# Designing a minibinder against a DUF3859 protein

The target is a DUF3859 domain-containing protein from Pseudomonadota, possibly just one domain of it.

Target sequence: MFLPEDDQIYLAQKSLRYTLREEAAGQDIRRGIEFPEFEVPANLARKVNGQPVPGGQVRLLVLIPPGYAKVRLDSWYVSPGLFHLDGREVDRANGQQVLFGENWQFWSRHLTDGEWRADIDGLATYLQYIHSGLRAA

Starting minibinder, 86 residues: MTAAERRELRRKLRRLGRNIRFLREKRRYYRELRQAARTGDGERVARLRQAARDEGYMPLAPQDLEASLRDHAQLRARYLERIRAA

Backbone model:
């Protein structure tokens, strides 16, 4: 288990379904946590058979860097991809990355060093940051 | 429960307490910002926004801040229950 104990207790407290992922990345190990049933706010749409369908759930992936939670979390990834209700691409979420053998829409969002408080912030705050970022898209 | 386990739980409670205080301070900031905006005090709004950037608060919308506070309170209650059950 590569998550801090506070995160493990938080996940159990919320009864969140999640999957821990690992893969080789050169000489390093890439690690992530996937949430298969992450809620999408109504301002965003998945595409179902080419048509925007507001809301619903997506798979959410957050990469867990070495040294977390002293090192901040950064960005997130979703599958299937999310778009504006009219089908337009979301700014700074128009790219794709292959992670853990799968294709993910990359949401490029960055906290500054001062916005992350080491050993205080964690999944309990970062998932809410993701919710806030999705609502503001 | 062992003495080591009790010390670990008390350490977690102190960390949660710091998290809760931080989130409450941020909630107070949002209330002040809303008040300043409601009264049309644009200069105060600008000052409050700059202070938040300078202090490095994670950008959470007010509703998500409230959700985080509820989550932390629930987690704290769980830790307290574990101490009491020992």
């Amino acid at each position: 288990m590569f998550l801090p104990e506070d995160d493990q207790i938080y996940l159990a407290q919320k009864s969140l379904r999640y999957t821990l992922r690992e893969e080789a990345a050169g000489q390093d190990i890439r690690r992530g946590i996937e949430f298969p049933e992450f809620e999408v706010p109504a301002n965003l749409a998945r595409k179902v058979n080419g048509q925007p369908v507001p809301g619903g759930q997506v798979r959410l992936l957050v990469l867990i860097p070495p040294g977390y939670a002293k090192v901040r979390l950064d960005s997130w990834y979703v599958s299937p991809g999310l778009f504006h209700l009219d089908g337009r691409e979301v700014d700074r979420a128009n790219g794709q990355q292959v992670l853990f053998g799968e294709n993910w829409q990359f949401w490029s969002r960055h906290l500054t060093d001062g916005e992350w408080r080491a050993d205080i912030d964690g999944l309990a705050t970062y998932l809410q940051y993701i919710h806030s970022g999705l609502r503001a898209a | 429960m062992t003495a080591a386990e009790r010390r670990e739980l008390r350490r977690k409670l102190r960390r949660l307490g710091r998290n809760i205080r931080f989130l409450r301070e941020k909630r107070r900031y949002y209330r002040e910002l809303r008040q300043a905006a409601r009264t049309g005090d644009g200069e105060r709004v600008a000052r409050l926004r700059q202070a938040a950037r300078d202090e490095g608060y994670m950008p959470l919308a007010p509703q998500d801040l409230e959700a985080s506070l509820r989550d932390h309170a629930q987690l704290r209650a769980r830790y307290l229950e574990r101490i009491r059950a020992a």

The target's site comprises a helical stretch from Glu5 to Lys14, another from Ala124 to Arg135, and loop residues between Leu111 and Asp121. All structures and binding effects here come from computation, not experiment. Edits are always to the binder, and each mutant is compared with the current lead, the best design so far.

## 1. M58Q

Can glutamine replace the binder's loop methionine? M58Q ranks far lower. Met58 nestles against target Leu111, Trp116, Asp121, Thr125 and Tyr129, whereas the mutant has no reliable placement. A polar amide probably suits this largely hydrophobic patch poorly.

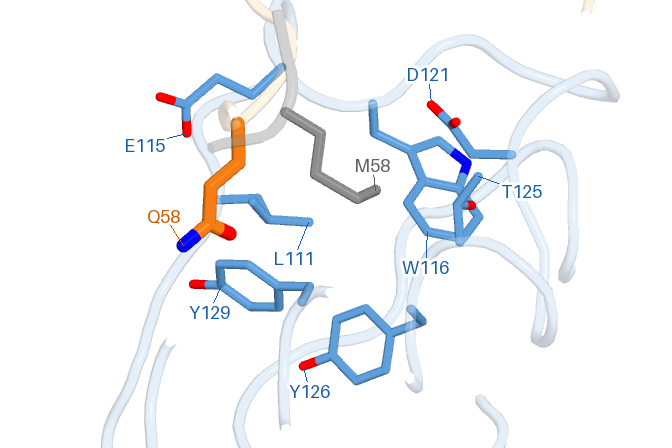
M58Q overlaid on the lead's pose near target Leu111, Trp116 and Tyr129, with the old side chain gray, the new one orange and target residues blue. These views use one predicted model apiece and draw its polar contacts as dashes; the discussion ignores those that don't recur across predictions.

## 2. Q63I

What does isoleucine do at binder position 63 in helix 3? Q63I brings a large predicted loss. Gln63 rests against target Arg135, but the mutant's docking is uncertain. A flexible polar side chain may be a better neighbor for that charge.

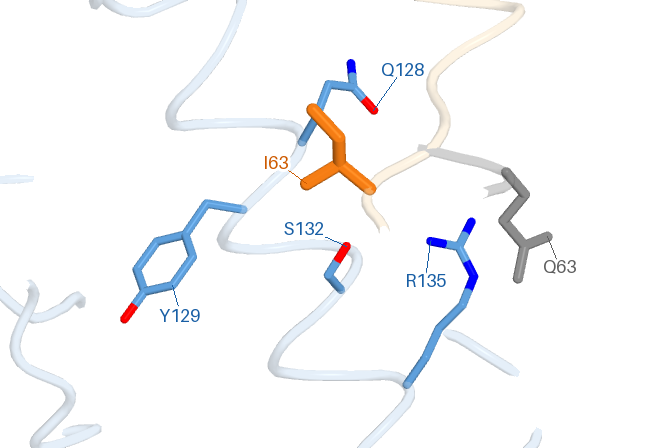
Q63I overlaid on the lead's pose near target Ser132 and Arg135.

## 3. D64N

Does the charge on binder Asp64 matter? Predicted binding is much weaker with D64N. From helix 3, the aspartate touches target Gln128 and His131, hydrogen-bonds to Ser132's side chain and backbone, and forms a salt bridge with Arg135. Similarly sized but neutral, asparagine yields no dependable pose, suggesting that the charge matters.

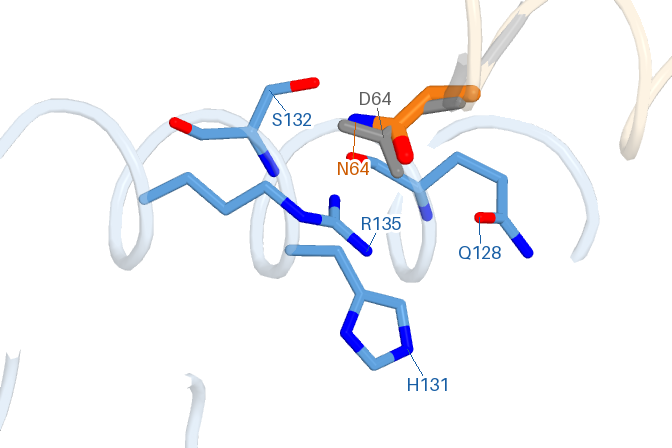
D64N overlaid on the lead's pose near target Gln128, His131, Ser132 and Arg135.

## 4. K12L

Can leucine stand in for Lys12 in binder helix 1? K12L is predicted to destabilize the complex greatly, leaving its arrangement unclear. Lysine forms a salt bridge with target Glu5, and leucine's inability to pair with an acid likely explains the drop.

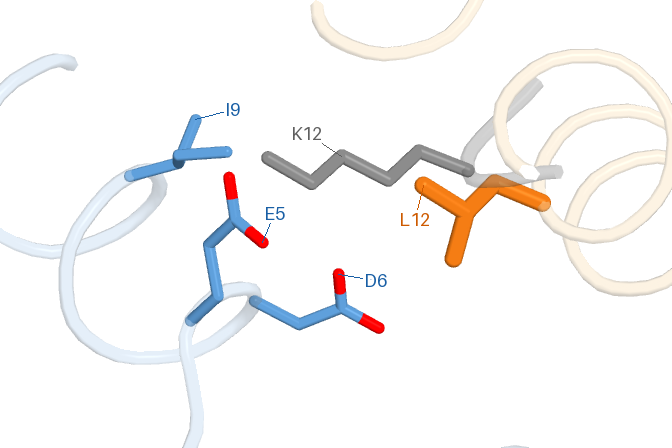
K12L beside target Glu5, Asp6 and Ile9.

## 5. F22Q

What if binder Phe22, in helix 1, becomes glutamine? F22Q ranks lower. The ring lies against target Arg117, while the mutant cannot be placed reliably. Aromatic faces pair well with arginine, which an amide may not match.

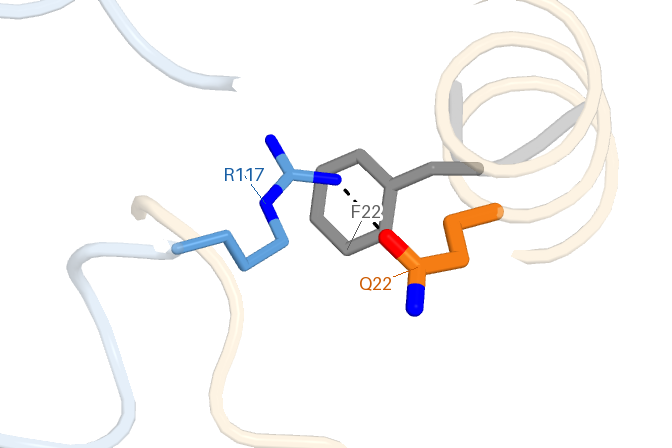
F22Q beside target Arg117.

## 6. M58K

Does lysine suit binder loop position 58? M58K gives a large predicted loss and no trustworthy pose. Although long and flexible like methionine, lysine would bring a charge among target Leu111, Trp116 and Tyr129, where shedding water is probably costly.

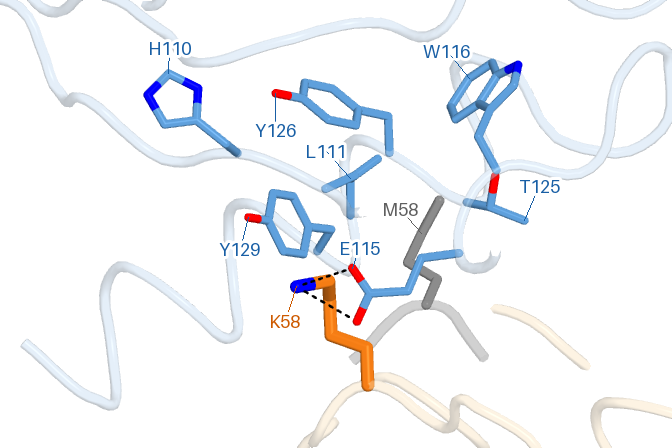
M58K near target Leu111, Trp116 and Tyr129.

## 7. F22K

How does lysine fare at binder position 22? F22K weakens predicted binding, and the docking becomes uncertain. Lysine could repel target Arg117, but neutral glutamine also ranks lower, so losing the ring contact is the simpler inference.

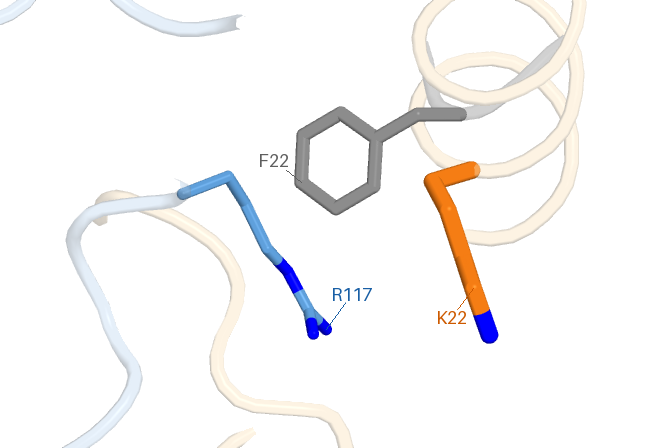
F22K beside target Arg117.

## 8. R15Y

Can tyrosine take over from Arg15 in binder helix 1? R15Y ranks far lower. Arginine forms a salt bridge with target Asp6 and touches Asp119; the mutant finds no convincing pose. These acidic surroundings seem to prefer a positive charge.

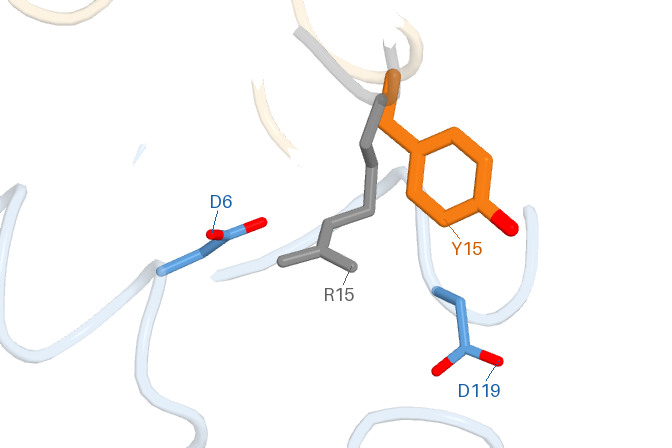
R15Y overlaid on the lead's pose near target Asp6 and Asp119.

## 9. E8A+Q74E+R78S

What happens when helices 1 and 3 change together? E8A+Q74E+R78S ranks about the same and is not kept. Binder Ala8 removes a like charge near target Glu5, and binder Glu74 grazes target Lys14 as well as Gln13. Binder Ser78 hydrogen-bonds to that glutamine, where arginine packed, while binder Asn19 loses its hydrogen bond to target Ile120's backbone. These effects may cancel, or each may be small.

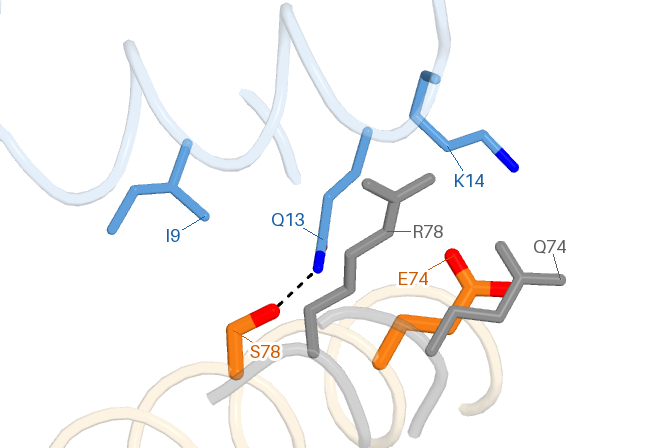
R78S and Q74E near target Ile9, Gln13 and Lys14.

## 10. E8H+P59S+Q63Y

What about editing helix 1, the loop and helix 3 at once? E8H+P59S+Q63Y produces a large predicted loss. In the current lead, binder Glu8 sits near target Glu5, binder Pro59 meets target Glu115 and Tyr129, and binder Gln63 meets target Arg135. The mutant's placement is unresolved. Losing proline may loosen the loop, but no single edit can be blamed.

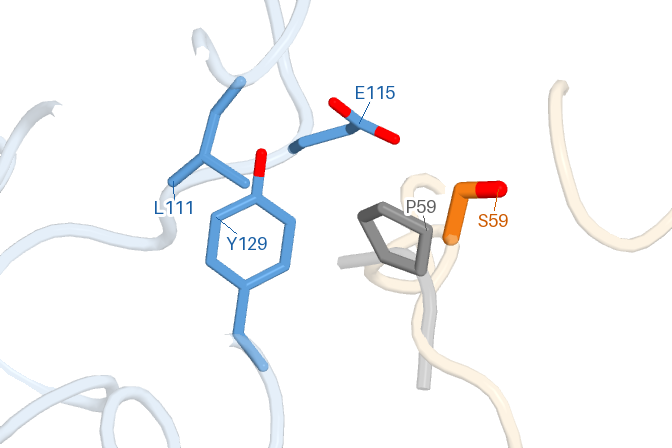
P59S near target Leu111, Glu115 and Tyr129.

## 11. E55M

Does methionine at position 55 in binder helix 2 make a difference? E55M leaves predicted binding essentially unchanged and is set aside. Both side chains only brush target Gly114, suggesting a peripheral position.

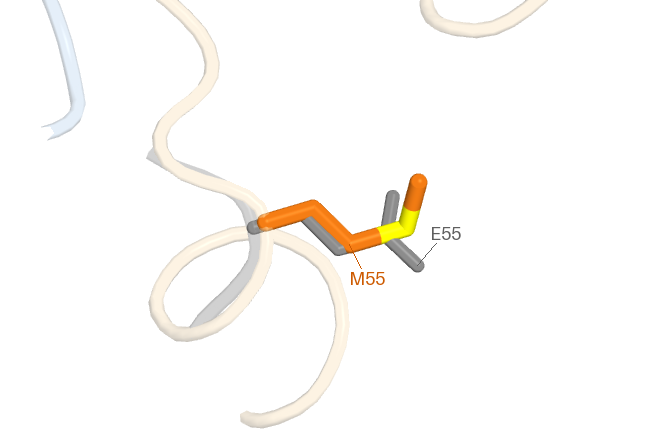
E55M, with no target residue close enough to draw.

## 12. S68Y

How does tyrosine compare with Ser68 in binder helix 3? S68Y ranks far lower, without a credible pose. Serine only skims target Ala124, Thr125 and Gln128, yet the gap may be too narrow for a ring.

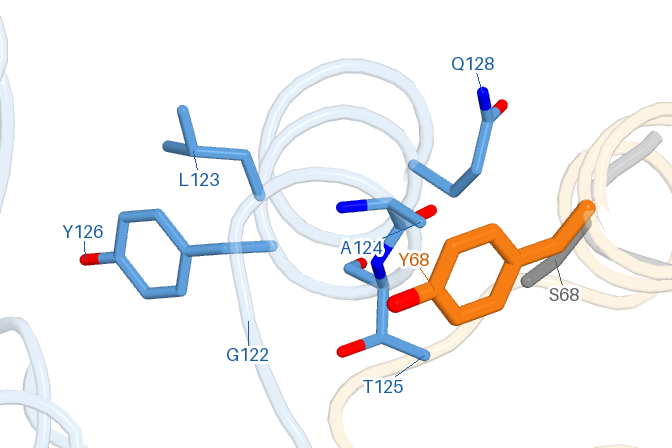
S68Y overlaid on the lead's pose near target Ala124, Thr125 and Gln128.

## 13. M58I

Can another hydrophobic residue replace binder Met58? M58I is a predicted loss, though a smaller one than with glutamine or lysine. Its pose is uncertain. Isoleucine stays nonpolar, but its shorter, branched shape may fit less well against target Leu111, Trp116 and Tyr129.

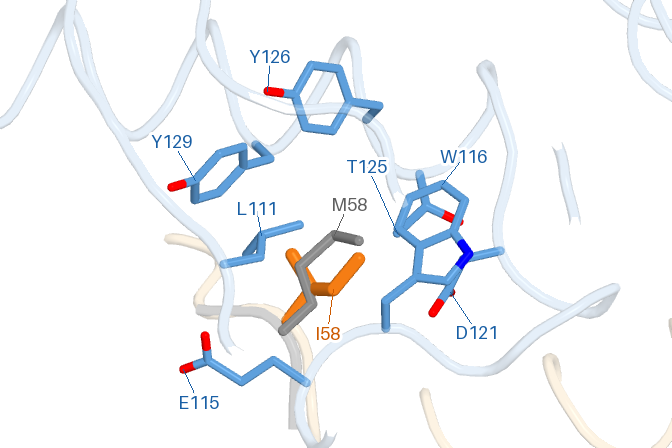
M58I near target Leu111, Trp116 and Tyr129.

## 14. M58W

And tryptophan at the same position? M58W is predicted to destabilize the complex severely, and no clear docking emerges. The bulky rings probably overfill methionine's space, so shape appears to matter alongside hydrophobicity.

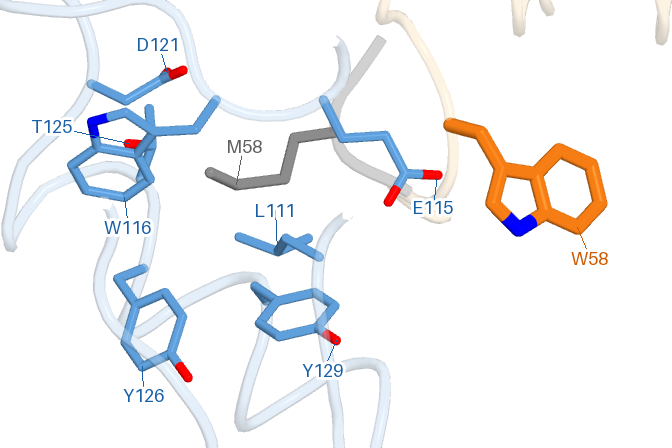
M58W overlaid on the lead's pose near target Leu111, Trp116 and Tyr129.

## 15. K26R+S68N+Q74E

What comes of arginine in helix 1 with asparagine and glutamate in helix 3? K26R+S68N+Q74E ranks far higher and becomes the current lead. Binder Asn68 presses against target Gln128, which serine only skimmed. Binder Arg26 approaches the like-charged target Arg117, where lysine had no lasting contact, and binder position 74 still just grazes target Gln13.

Elsewhere, binder Arg15 gains a hydrogen bond to target Asp119's backbone, binder Asn19 switches its hydrogen bond from target Ile120 to Arg117, and binder Asp71 loses its bond to target Tyr10. Closer packing at 68 is a plausible contributor, but no mutant isolates it.

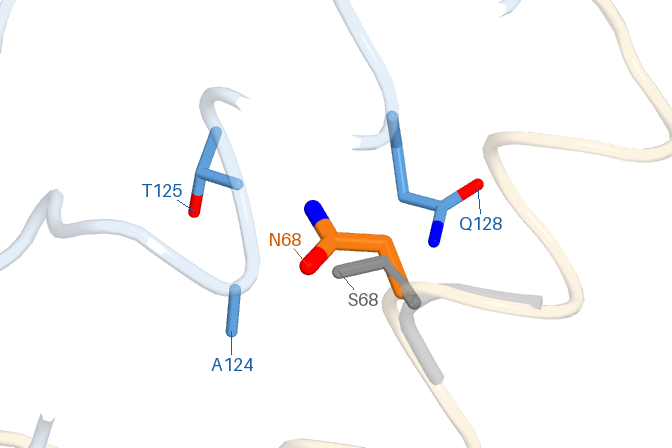
S68N near target Ala124, Thr125 and Gln128.

## 16. N68H

Can histidine substitute for the binder's new Asn68? Predicted binding is far weaker with N68H. Asparagine's contact with target Gln128 gives way to an unsettled pose. As with tyrosine, a rigid ring may crowd the target helix.

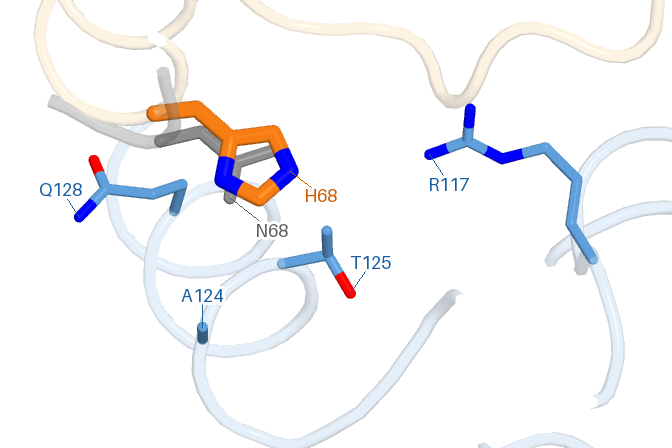
N68H near target Ala124, Thr125 and Gln128.

## 17. R78Y

What does tyrosine do at binder position 78 in helix 3? R78Y delivers a predicted gain and is carried forward. Arg78 by now leans on target Ile9, as does its replacement, while binder Tyr79 shifts its packing from target Ile9 to Glu5. An aromatic ring may cover the nonpolar isoleucine better.

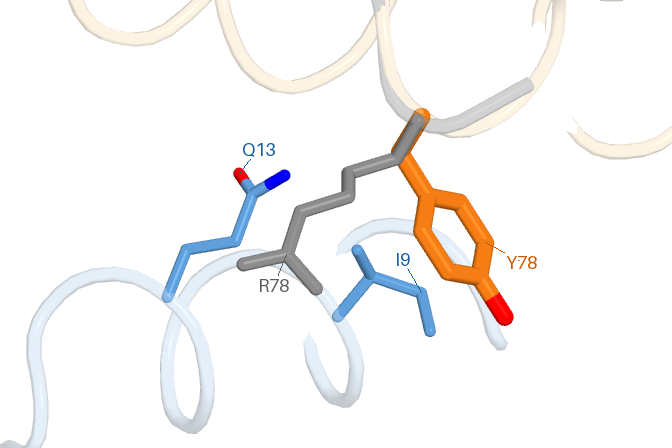
R78Y beside target Ile9 and Gln13.

## 18. D71L

Can leucine replace Asp71 in binder helix 3? D71L ranks far lower, with no reliable placement. Aspartate contacts target Tyr10 and forms a salt bridge with Lys14, and nonpolar bulk probably cannot make up for that charge pair.

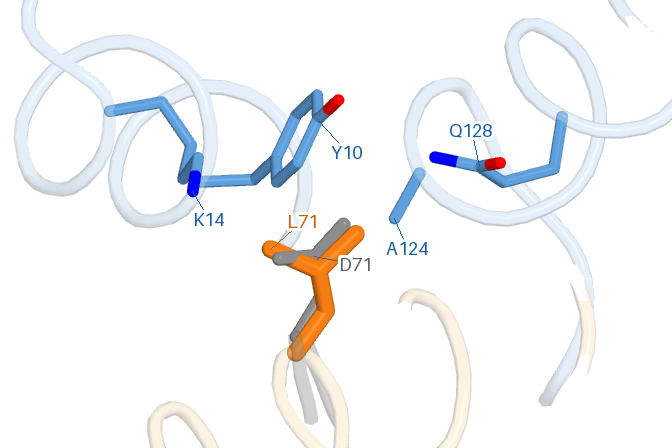
D71L near target Tyr10 and Lys14.

## 19. L60I

Does moving the side-chain branch at binder loop position 60 matter? L60I is predicted to stabilize the complex and is kept. Both isomers sit against target Gln128 and Tyr129. Meanwhile, binder Asp64 and Ala67 lose their packing against target His131 and Gln128, respectively, and binder Glu74 loses a salt bridge it had formed with target Lys14. The contacts do not explain the gain.

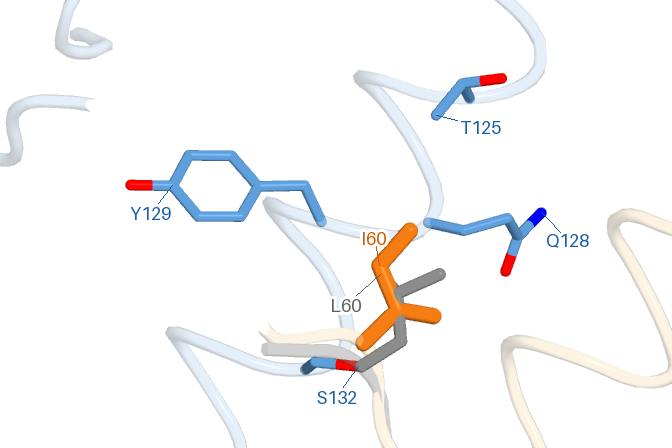
L60I near target Gln128 and Tyr129.

## What this target wants from a binder

The best design carries K26R+L60I+S68N+Q74E+R78Y. It ranks far higher than the start, and its interface is confidently predicted.

Final sequence: MTAAERRELRRKLRRLGRNIRFLRERRRYYRELRQAARTGDGERVARLRQAARDEGYMPIAPQDLEANLRDHAELRAYYLERIRAA

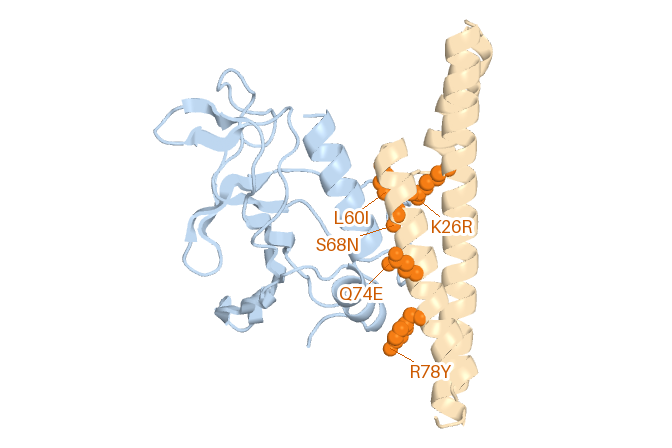
The final complex, with the target pale blue, the binder pale orange and side chains that differ from the start as orange spheres.

The predictions favor a closely fitted hydrophobic binder loop: methionine at 58 against target Leu111, Trp116, Thr125 and Tyr129, followed by proline at 59 and isoleucine at 60. They also favor aromatic rings at binder positions 22 and 78, facing target Arg117 and Ile9, respectively.

Around this packing, they favor complementary charges: binder Lys12 with target Glu5 and Asp6, binder Asp64 with target Arg135, and binder Asp71 with target Lys14. Binder Arg15 is preferred to tyrosine, although it is not among the final contacts. Polar amides suit binder positions 63 and 68, though asparagine's advantage over serine is seen only together with Arg26 and Glu74.

The predictions argue against neutralizing those salt bridges, putting rings at 68 or isoleucine at 63, and replacing binder Met58 with a polar, charged, branched or much larger side chain.